Scientist: Which surface of the target does this nanobody cover? The target is a GIY-YIG domain-containing protein from Alphaproteobacteria, and these are the starting sequences.

Target: MRTFEPTVYVLASHYRGRLYTGVTSDLMARIYQHRDETMQGYTSRRDIKRLVWFETHDDIEVAIAREKTIKRWPRQWKFNVIEEANPDWLDLAEPLGFPPLK

Nanobody: EVQLLESGGGEVQPGGSLRLSCAASGFTISENPMSWYRQAPGKQREWVSTIFRSGITMYAESVKGRFTISRDNAKNTLYLQMSSLRAEDTAVYYCATAEIGVPGHRGVLTVYWGQGTLVTVKP

Here is the predicted structure of the unmutated complex.
């Protein structure tokens, strides 16, 4: 297993809800930050915490460019790519070891 | 090949203690999140605790203050110290980890489970 992976990810508030697209060099640390009550931000204030999609990359600059591209997508394109791999919009953070969301 | 082997389960009186072990091979536990789950007869598997790469620990509300997750990186072994055991803690306990995979991996995780170790808290 790799100890570091550039990753583009999408959070959702609920099934086909509000979306947040991000990029990180450490997905688990970033998901922890999004869920920590003491860290206030866009996703925390809108309850956008469910990890519904991610894509790993070899190169952080490739991941950043990919994230910028995905941010510009219409909502329906984001729904399509999420549902290809995760049709039920399950929280992918649970198998990564995070507690179930309420 | 990733393998997880739990041990340390057994019968215990209410209020007793046990330490569970999970010997890991095929990967480095210090580089991966490690979790304990449990499944009581007739119930769904429930999350108990996780230790992350950073050393941050998290616990289910039902076990906070009674259970402690830890690891020994030199032995590549995960532990669950259980204290103040209650009848509702009777379950098969599993350790688990997840693999994110190689570049281009999209939303698909491989979760590895041990075979489980039974903990029985006598009435």
């Amino acid at each position: 297993m790799r100890t570091f992976e550039p990753t583009v990810y999408v959070l959702a508030s609920h099934y086909r809800g509000r979306l947040y697209t991000g990029v990180t060099s450490d997905l688990m640390a970033r998901i922890y930050q999004h869920r920590d009550e003491t860290m206030q931000g866009y996703t925390s204030r809108r309850d956008i915490k469910r990890l519904v999609w991610f894509e790993t990359h070899d190169d952080i600059e490739v991941a950043i460019a990919r994230e910028k591209t995905i941010k510009r997508w219409p909502r329906q394109w984001k729904f399509n790519v999420i549902e290809e791999a995760n049709p039920d919009w399950l929280d992918l953070a649970e198998p990564l070891g995070f507690p179930p969301l309420k | 090949e990733v393998q997880l082997l739990e041990s340390g389960g057994g019968e215990v009186q209410p209020g007793g203690s046990l330490r569970l072990s999970c010997a890991a091979s095929g990967f480095t536990i210090s580089e991966n999140p490690m979790s304990w789950y449990r499944q009581a007869p007739g119930k769904q598997r429930e999350w108990v605790s996780t230790i992350f790469r950073s050393g941050i620990t998290m616990y289910a509300e039902s076990v906070k203050g009674r259970f402690t997750i830890s690891r020994d990186n030199a032995k590549n072994t995960l532990y669950l110290q259980m204290s103040s055991l209650r009848a509702e803690d009777t379950a098969v306990y599993y350790c688990a980890t997840a693999e994110i995979g190689v570049p281009g991996h999209r939303g698909v995780l491989t979760v590895y489970w041990g075979q489980g170790t039974l903990v029985t808290v006598k009435p």

Colleague: It covers the target's N-terminal loop, a strand and the loop after it, and a largely nonpolar patch formed by helices and the C-terminal loop. All the structures are computed, and every verdict on binding comes from a prediction, not a measurement. Numbering runs sequentially along each chain, with no antibody scheme.

Scientist: In the binder's CDR2, Phe52 rests against target Gly97 and Phe98. What does Phe52→Leu do?

Colleague: Predicted binding is improved, so this variant becomes the parent, the design that the next mutation is made in and compared with. Leu52 touches target Met28 and Tyr32 instead, while binder Trp47 gains a hydrogen bond to the target's Gly97 backbone. The smaller hydrophobic side chain may let this face settle more comfortably.

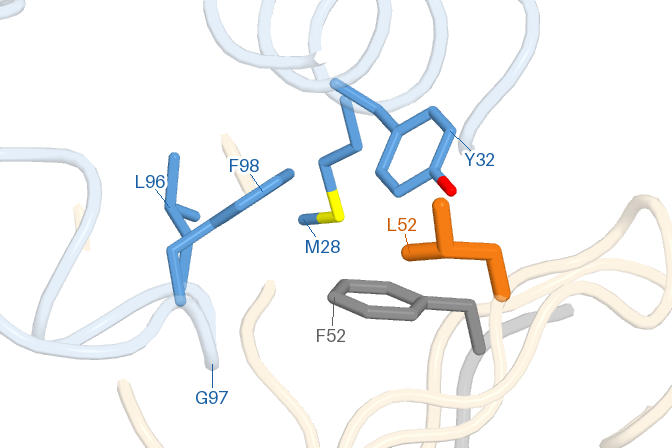
Phe52→Leu, with the old side chain gray, the new one orange, and target Met28, Tyr32, Gly97 and Phe98 blue. Throughout, dashed lines are the polar contacts of just the one model drawn; the text goes by what most predictions agree on, which may be fewer bonds.

Scientist: Binder Pro103, in CDR3, lies against target His57 and Asp58. How does Pro103→His fare?

Colleague: The modelled interface deteriorates sharply, and proline stays. His103 finds no stable contact, and binder Val102 loses its backbone hydrogen bond to target Thr56. Proline probably both fits the surface and shapes the loop around it.

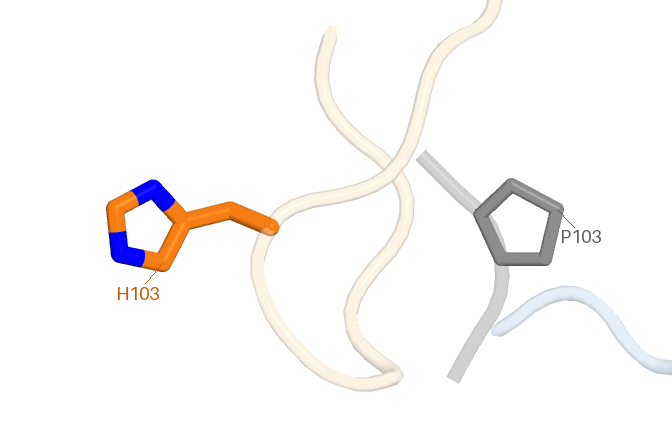
Pro103→His, with the parent binder overlaid on the variant's pose.

Scientist: Further along CDR3, Leu109 touches target Pro95 and Leu96. What about Leu109→Ile?

Colleague: That mutation is predicted to be advantageous and is carried forward. Ile109 keeps those partners and also reaches target Phe54 and Leu92, although binder Gly104 loses a backbone hydrogen bond to target Thr56. Branching nearer the backbone seems to suit this hydrophobic patch.

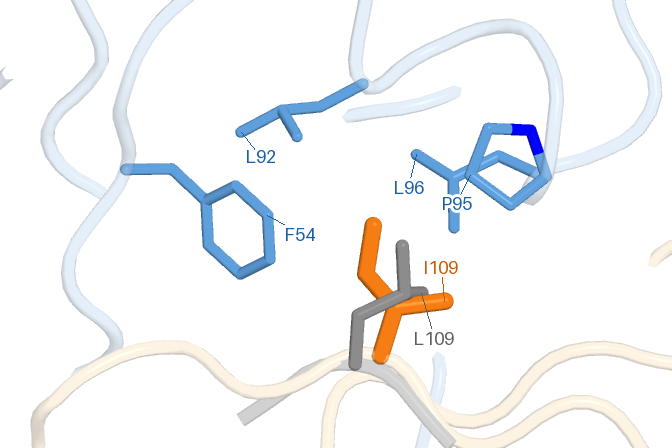
Leu109→Ile among target Phe54, Leu92, Pro95 and Leu96.

Scientist: Arg106 of CDR3 forms a salt bridge with target Glu84. What happens with Arg106→Val?

Colleague: Predicted binding is essentially unchanged, so the parent keeps arginine. Val106 gives up the salt bridge and sits against target Trp53 and Glu55. The new packing may roughly offset the lost charge pair.

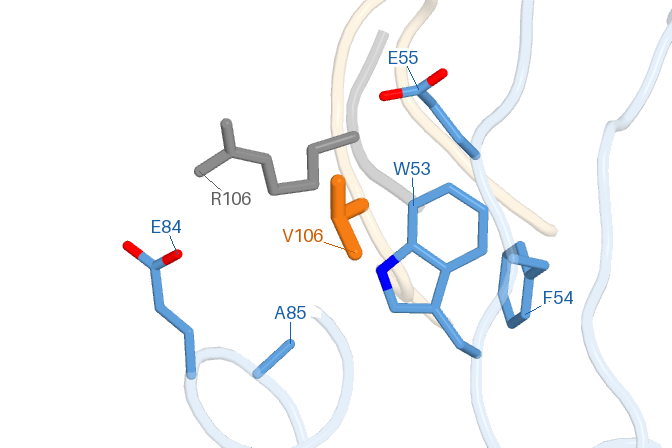
Arg106→Val near target Trp53, Glu55 and Glu84.

Scientist: Back in CDR2, Leu52 contacts target Met28 and Tyr32. And Leu52→Lys?

Colleague: It is predicted to be severely damaging, and leucine is retained. The variant cannot be placed reliably on the target, so there are no contacts to interpret. A plausible cause is the cost of burying a charge where phenylalanine and leucine both find nonpolar partners.

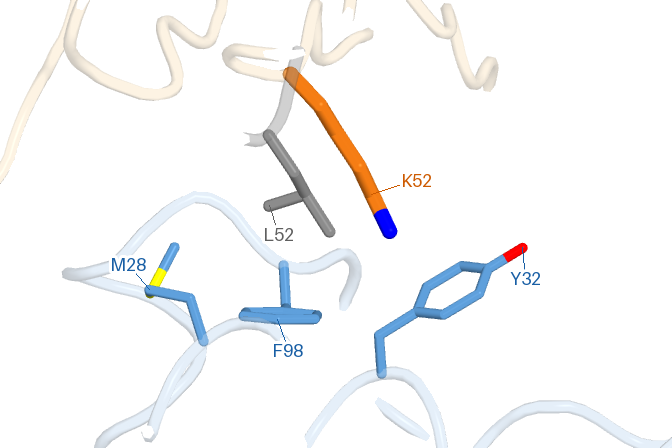
Leu52→Lys with target Met28, Tyr32 and Phe98.

Scientist: Val102 in CDR3 only grazes target Arg2 and Thr56. What comes of Val102→His?

Colleague: The mutation is predicted to be tolerated, with no real gain, and the parent stands. His102 makes a backbone hydrogen bond to target Thr56, and binder Arg106 gains a salt bridge with target Glu55. The contacts do not explain why these additions bring no benefit.

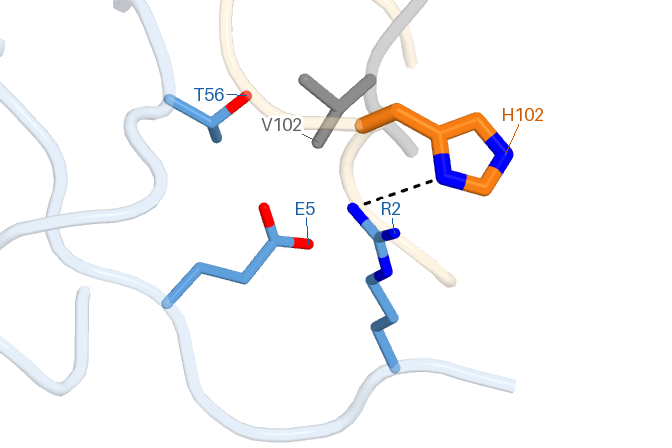
Val102→His beside target Arg2, Glu5 and Thr56.

Scientist: And Val102→Pro, replacing that same lightly engaged valine?

Colleague: The modelled interface improves, making this the new parent. Pro102 has a backbone hydrogen bond to target Thr56, binder Gly104 regains its own, and binder Pro103 adds contacts with target Arg2 and His57. Histidine also bonds to Thr56, so proline's advantage probably lies in holding the loop in a suitable shape.

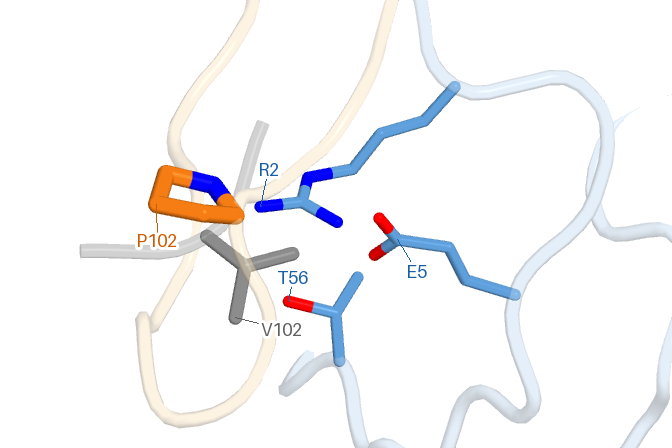
Val102→Pro beside target Arg2, Glu5 and Thr56.

Scientist: Binder Ile109 sits among target Phe54, Leu92, Pro95 and Leu96. What does Ile109→Leu do in this parent?

Colleague: Predicted binding is greatly reduced, so isoleucine remains. Leu109 misses target Leu92, and binder Trp47 and Ile100 lose their packing against target Gly97 and Leu27, respectively. Both comparisons at this position suggest that shape matters as well as hydrophobicity.

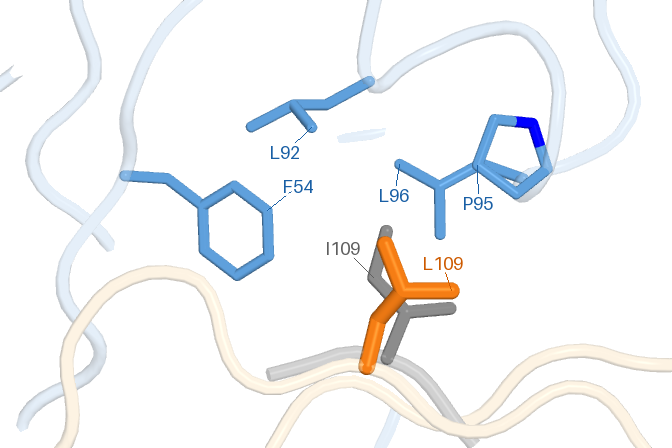
Ile109→Leu among target Phe54, Leu92, Pro95 and Leu96.

Scientist: Binder Pro102 bonds through its backbone to target Thr56. How does Pro102→Asn compare?

Colleague: It is predicted to be damaging and is not kept. Asn102 preserves that bond, but binder Glu99 loses its hydrogen bond to the target's Arg2 backbone, and binder Pro103 parts from target Glu5. This fits the idea that proline's rigidity positions its neighbours.

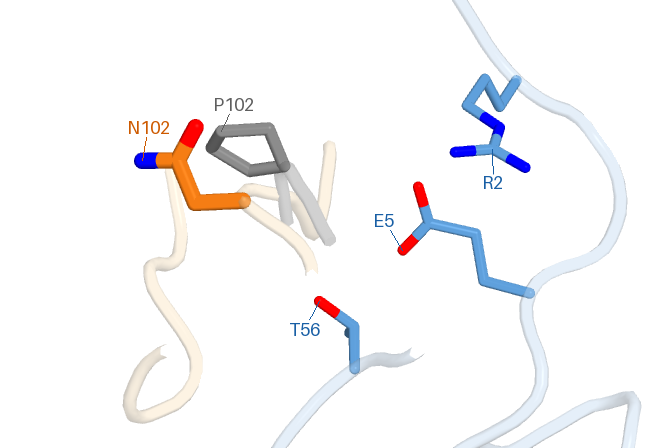
Pro102→Asn near target Arg2, Glu5 and Thr56.

Scientist: In CDR1, Phe27 leans on target Met1. What is the effect of Phe27→Val?

Colleague: Predicted binding stays about level, and so the parent is unaltered. Val27 still touches target Met1, as binder Tyr112 now does, although binder Glu99 loses its bond to target Arg2. An aromatic ring appears unnecessary for this contact.

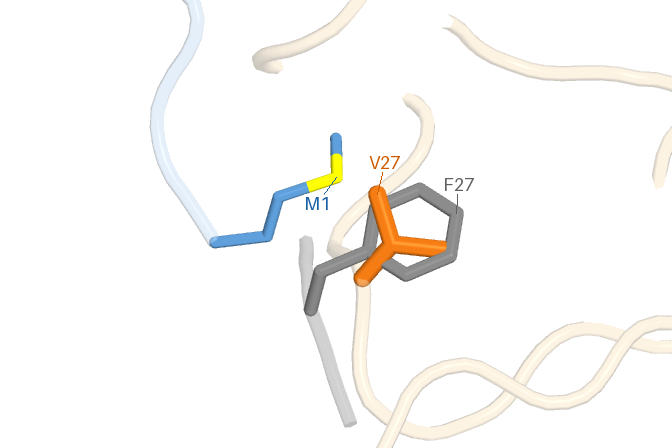
Phe27→Val next to target Met1.

Scientist: Glu31, also in CDR1, meets target Thr3 and Phe4. What about Glu31→Arg?

Colleague: The charge reversal is predicted to be tolerated, without enough change to replace the parent. Arg31 only brushes the same residues. The glutamate has no salt bridge to lose, which may be why the sign of the charge matters little.

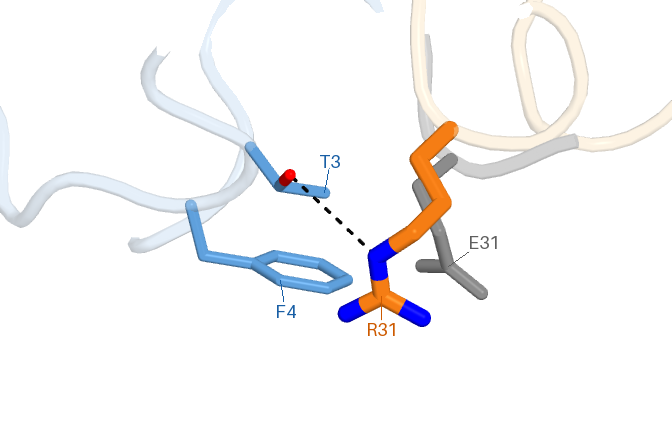
Glu31→Arg alongside target Thr3 and Phe4.

Scientist: Binder Pro103 now contacts target Arg2, Glu5, His57 and Asp58. What follows from Pro103→Arg?

Colleague: Predicted binding is reduced, and the parent keeps proline. Despite the acidic residues nearby, Arg103 has no lasting partner, and binder His105 loses a backbone hydrogen bond to target Thr56, though binder Gly104 gains one. As with histidine, a larger polar side chain seems unable to stand in for the compact ring.

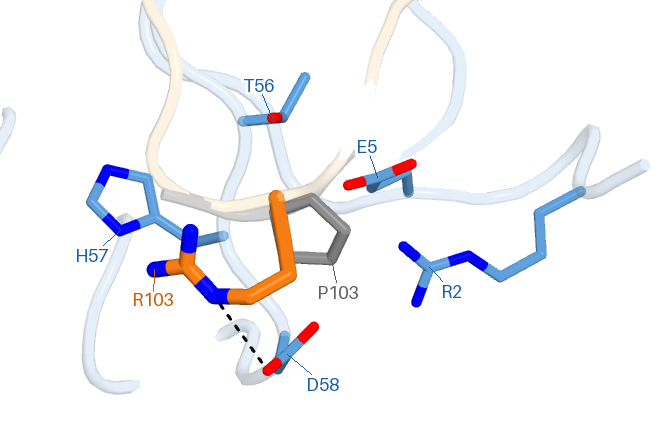
Pro103→Arg with target Arg2, Glu5, Thr56, His57 and Asp58.

Scientist: Arg53 in CDR2 touches target Phe4 and forms a salt bridge with target Asp26. How does Arg53→Lys do?

Colleague: The modelled interface is about as good as before, and arginine stays. Lys53 keeps the Phe4 contact without the salt bridge, which suggests that the bridge contributes little overall.

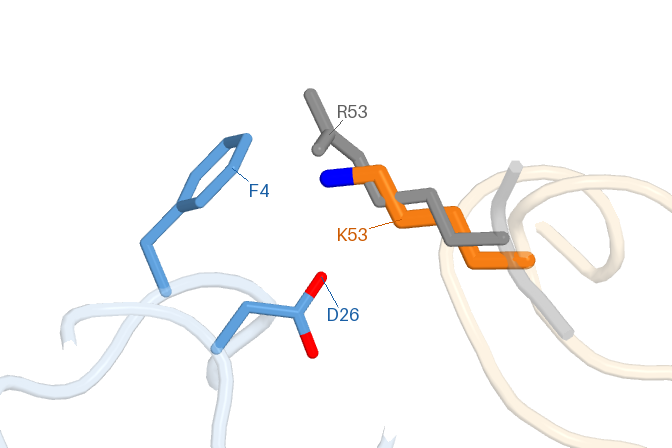
Arg53→Lys near target Phe4 and Asp26.

Scientist: Binder Arg106 now lies against target Trp53 and Glu55, pairs with target Glu55 and Glu84, and is close to target Arg66. What does Arg106→Val do here?

Colleague: In this background it is predicted to be advantageous, and the variant becomes the parent. Val106 keeps the packing against Trp53 and Glu55 while shedding both the salt bridges and the like-charge approach to Arg66. Relief of that repulsion may tip the balance. The earlier parent, where the same mutation is neutral, shows no such approach.

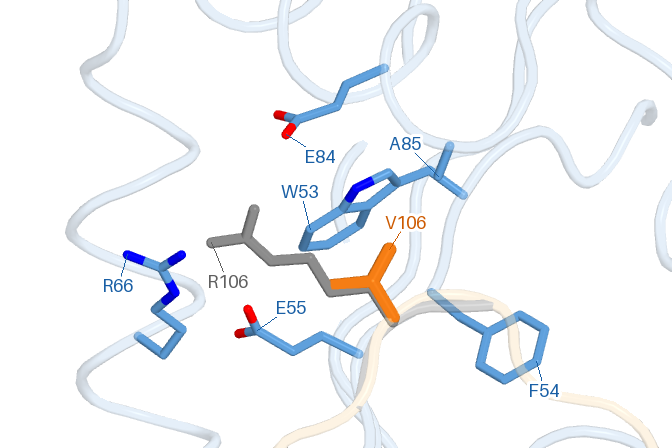
Arg106→Val with target Trp53, Glu55, Arg66 and Glu84.

Scientist: Binder Arg53 still engages target Phe4 and Asp26. What happens with Arg53→Pro?

Colleague: Predicted binding is practically unchanged, and the mutation is not carried forward. Pro53 touches target Phe4 and Met28, with no salt bridge. Elsewhere, binder Glu99 gains a salt bridge with target Arg2, while binder Tyr37 loses a hydrogen bond to the target's Glu94 backbone. The gains and losses may cancel.

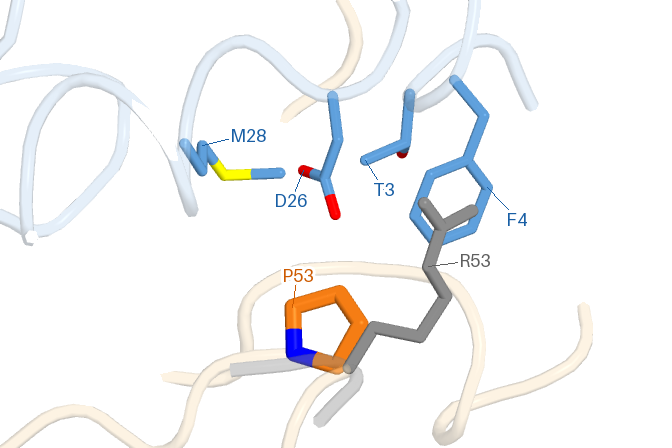
Arg53→Pro among target Thr3, Phe4, Asp26 and Met28.

Scientist: Gly104 in CDR3 shares a backbone-to-backbone hydrogen bond with target Thr56. What about Gly104→Pro?

Colleague: The modelled interface deteriorates greatly, so glycine remains. Pro104 scarcely reaches Thr56, and binder Pro102 loses its bond to that residue too. Proline has no amide hydrogen to donate and cannot adopt many of glycine's backbone angles, and either limitation could upset the pairing.

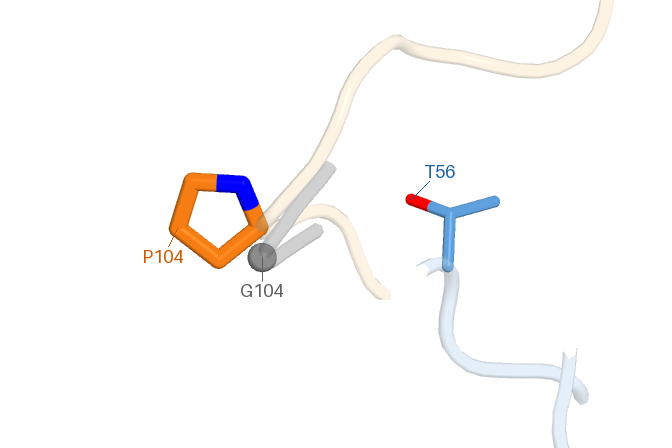
Gly104→Pro next to target Thr56.

Scientist: Which variant ranks highest overall?

Colleague: The one combining Phe52→Leu, Val102→Pro, Arg106→Val and Leu109→Ile. Its predicted binding is greatly improved over the starting design, and its interface is modelled with confidence.

Its sequence: EVQLLESGGGEVQPGGSLRLSCAASGFTISENPMSWYRQAPGKQREWVSTILRSGITMYAESVKGRFTISRDNAKNTLYLQMSSLRAEDTAVYYCATAEIGPPGHVGVITVYWGQGTLVTVKP

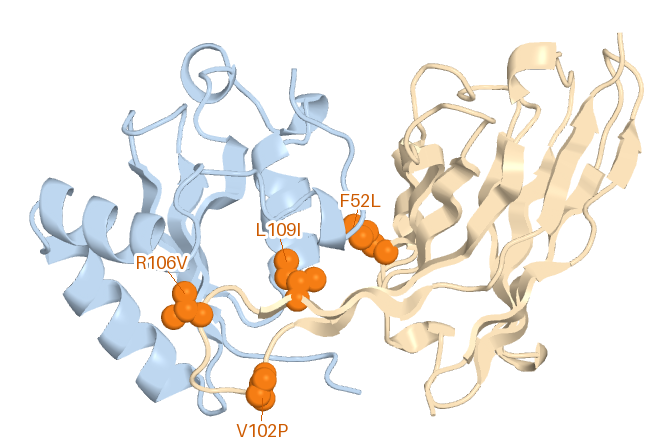
The whole final complex, with the target pale blue, the binder pale orange, and side chains that differ from the start as orange spheres.

Scientist: So what does this target want from a binder?

Colleague: The predictions favor a CDR3 whose backbone pairs with the target strand, with binder Gly104 and His105 bonding to target Thr56 and binder Gly107 to target Phe54. They favor prolines at binder positions 102 and 103 and glycine at 104, probably to set that shape. Binder position 109 does better with isoleucine than leucine against target Phe54, Leu92, Pro95 and Leu96. At binder position 106, valine matches or outperforms arginine, depending on the parent.

Outside CDR3, they favor leucine at binder position 52, near target Tyr32. Binder Trp47 and Thr50 hold the target's Gly97 backbone, though no variant tests them. Binder positions 27, 31 and 53 accept the substitutions tried, even at the cost of a salt bridge. The predictions argue against lysine at binder position 52, large polar side chains at 103, and proline at 104, where the backbone needs to stay free to pair with the target.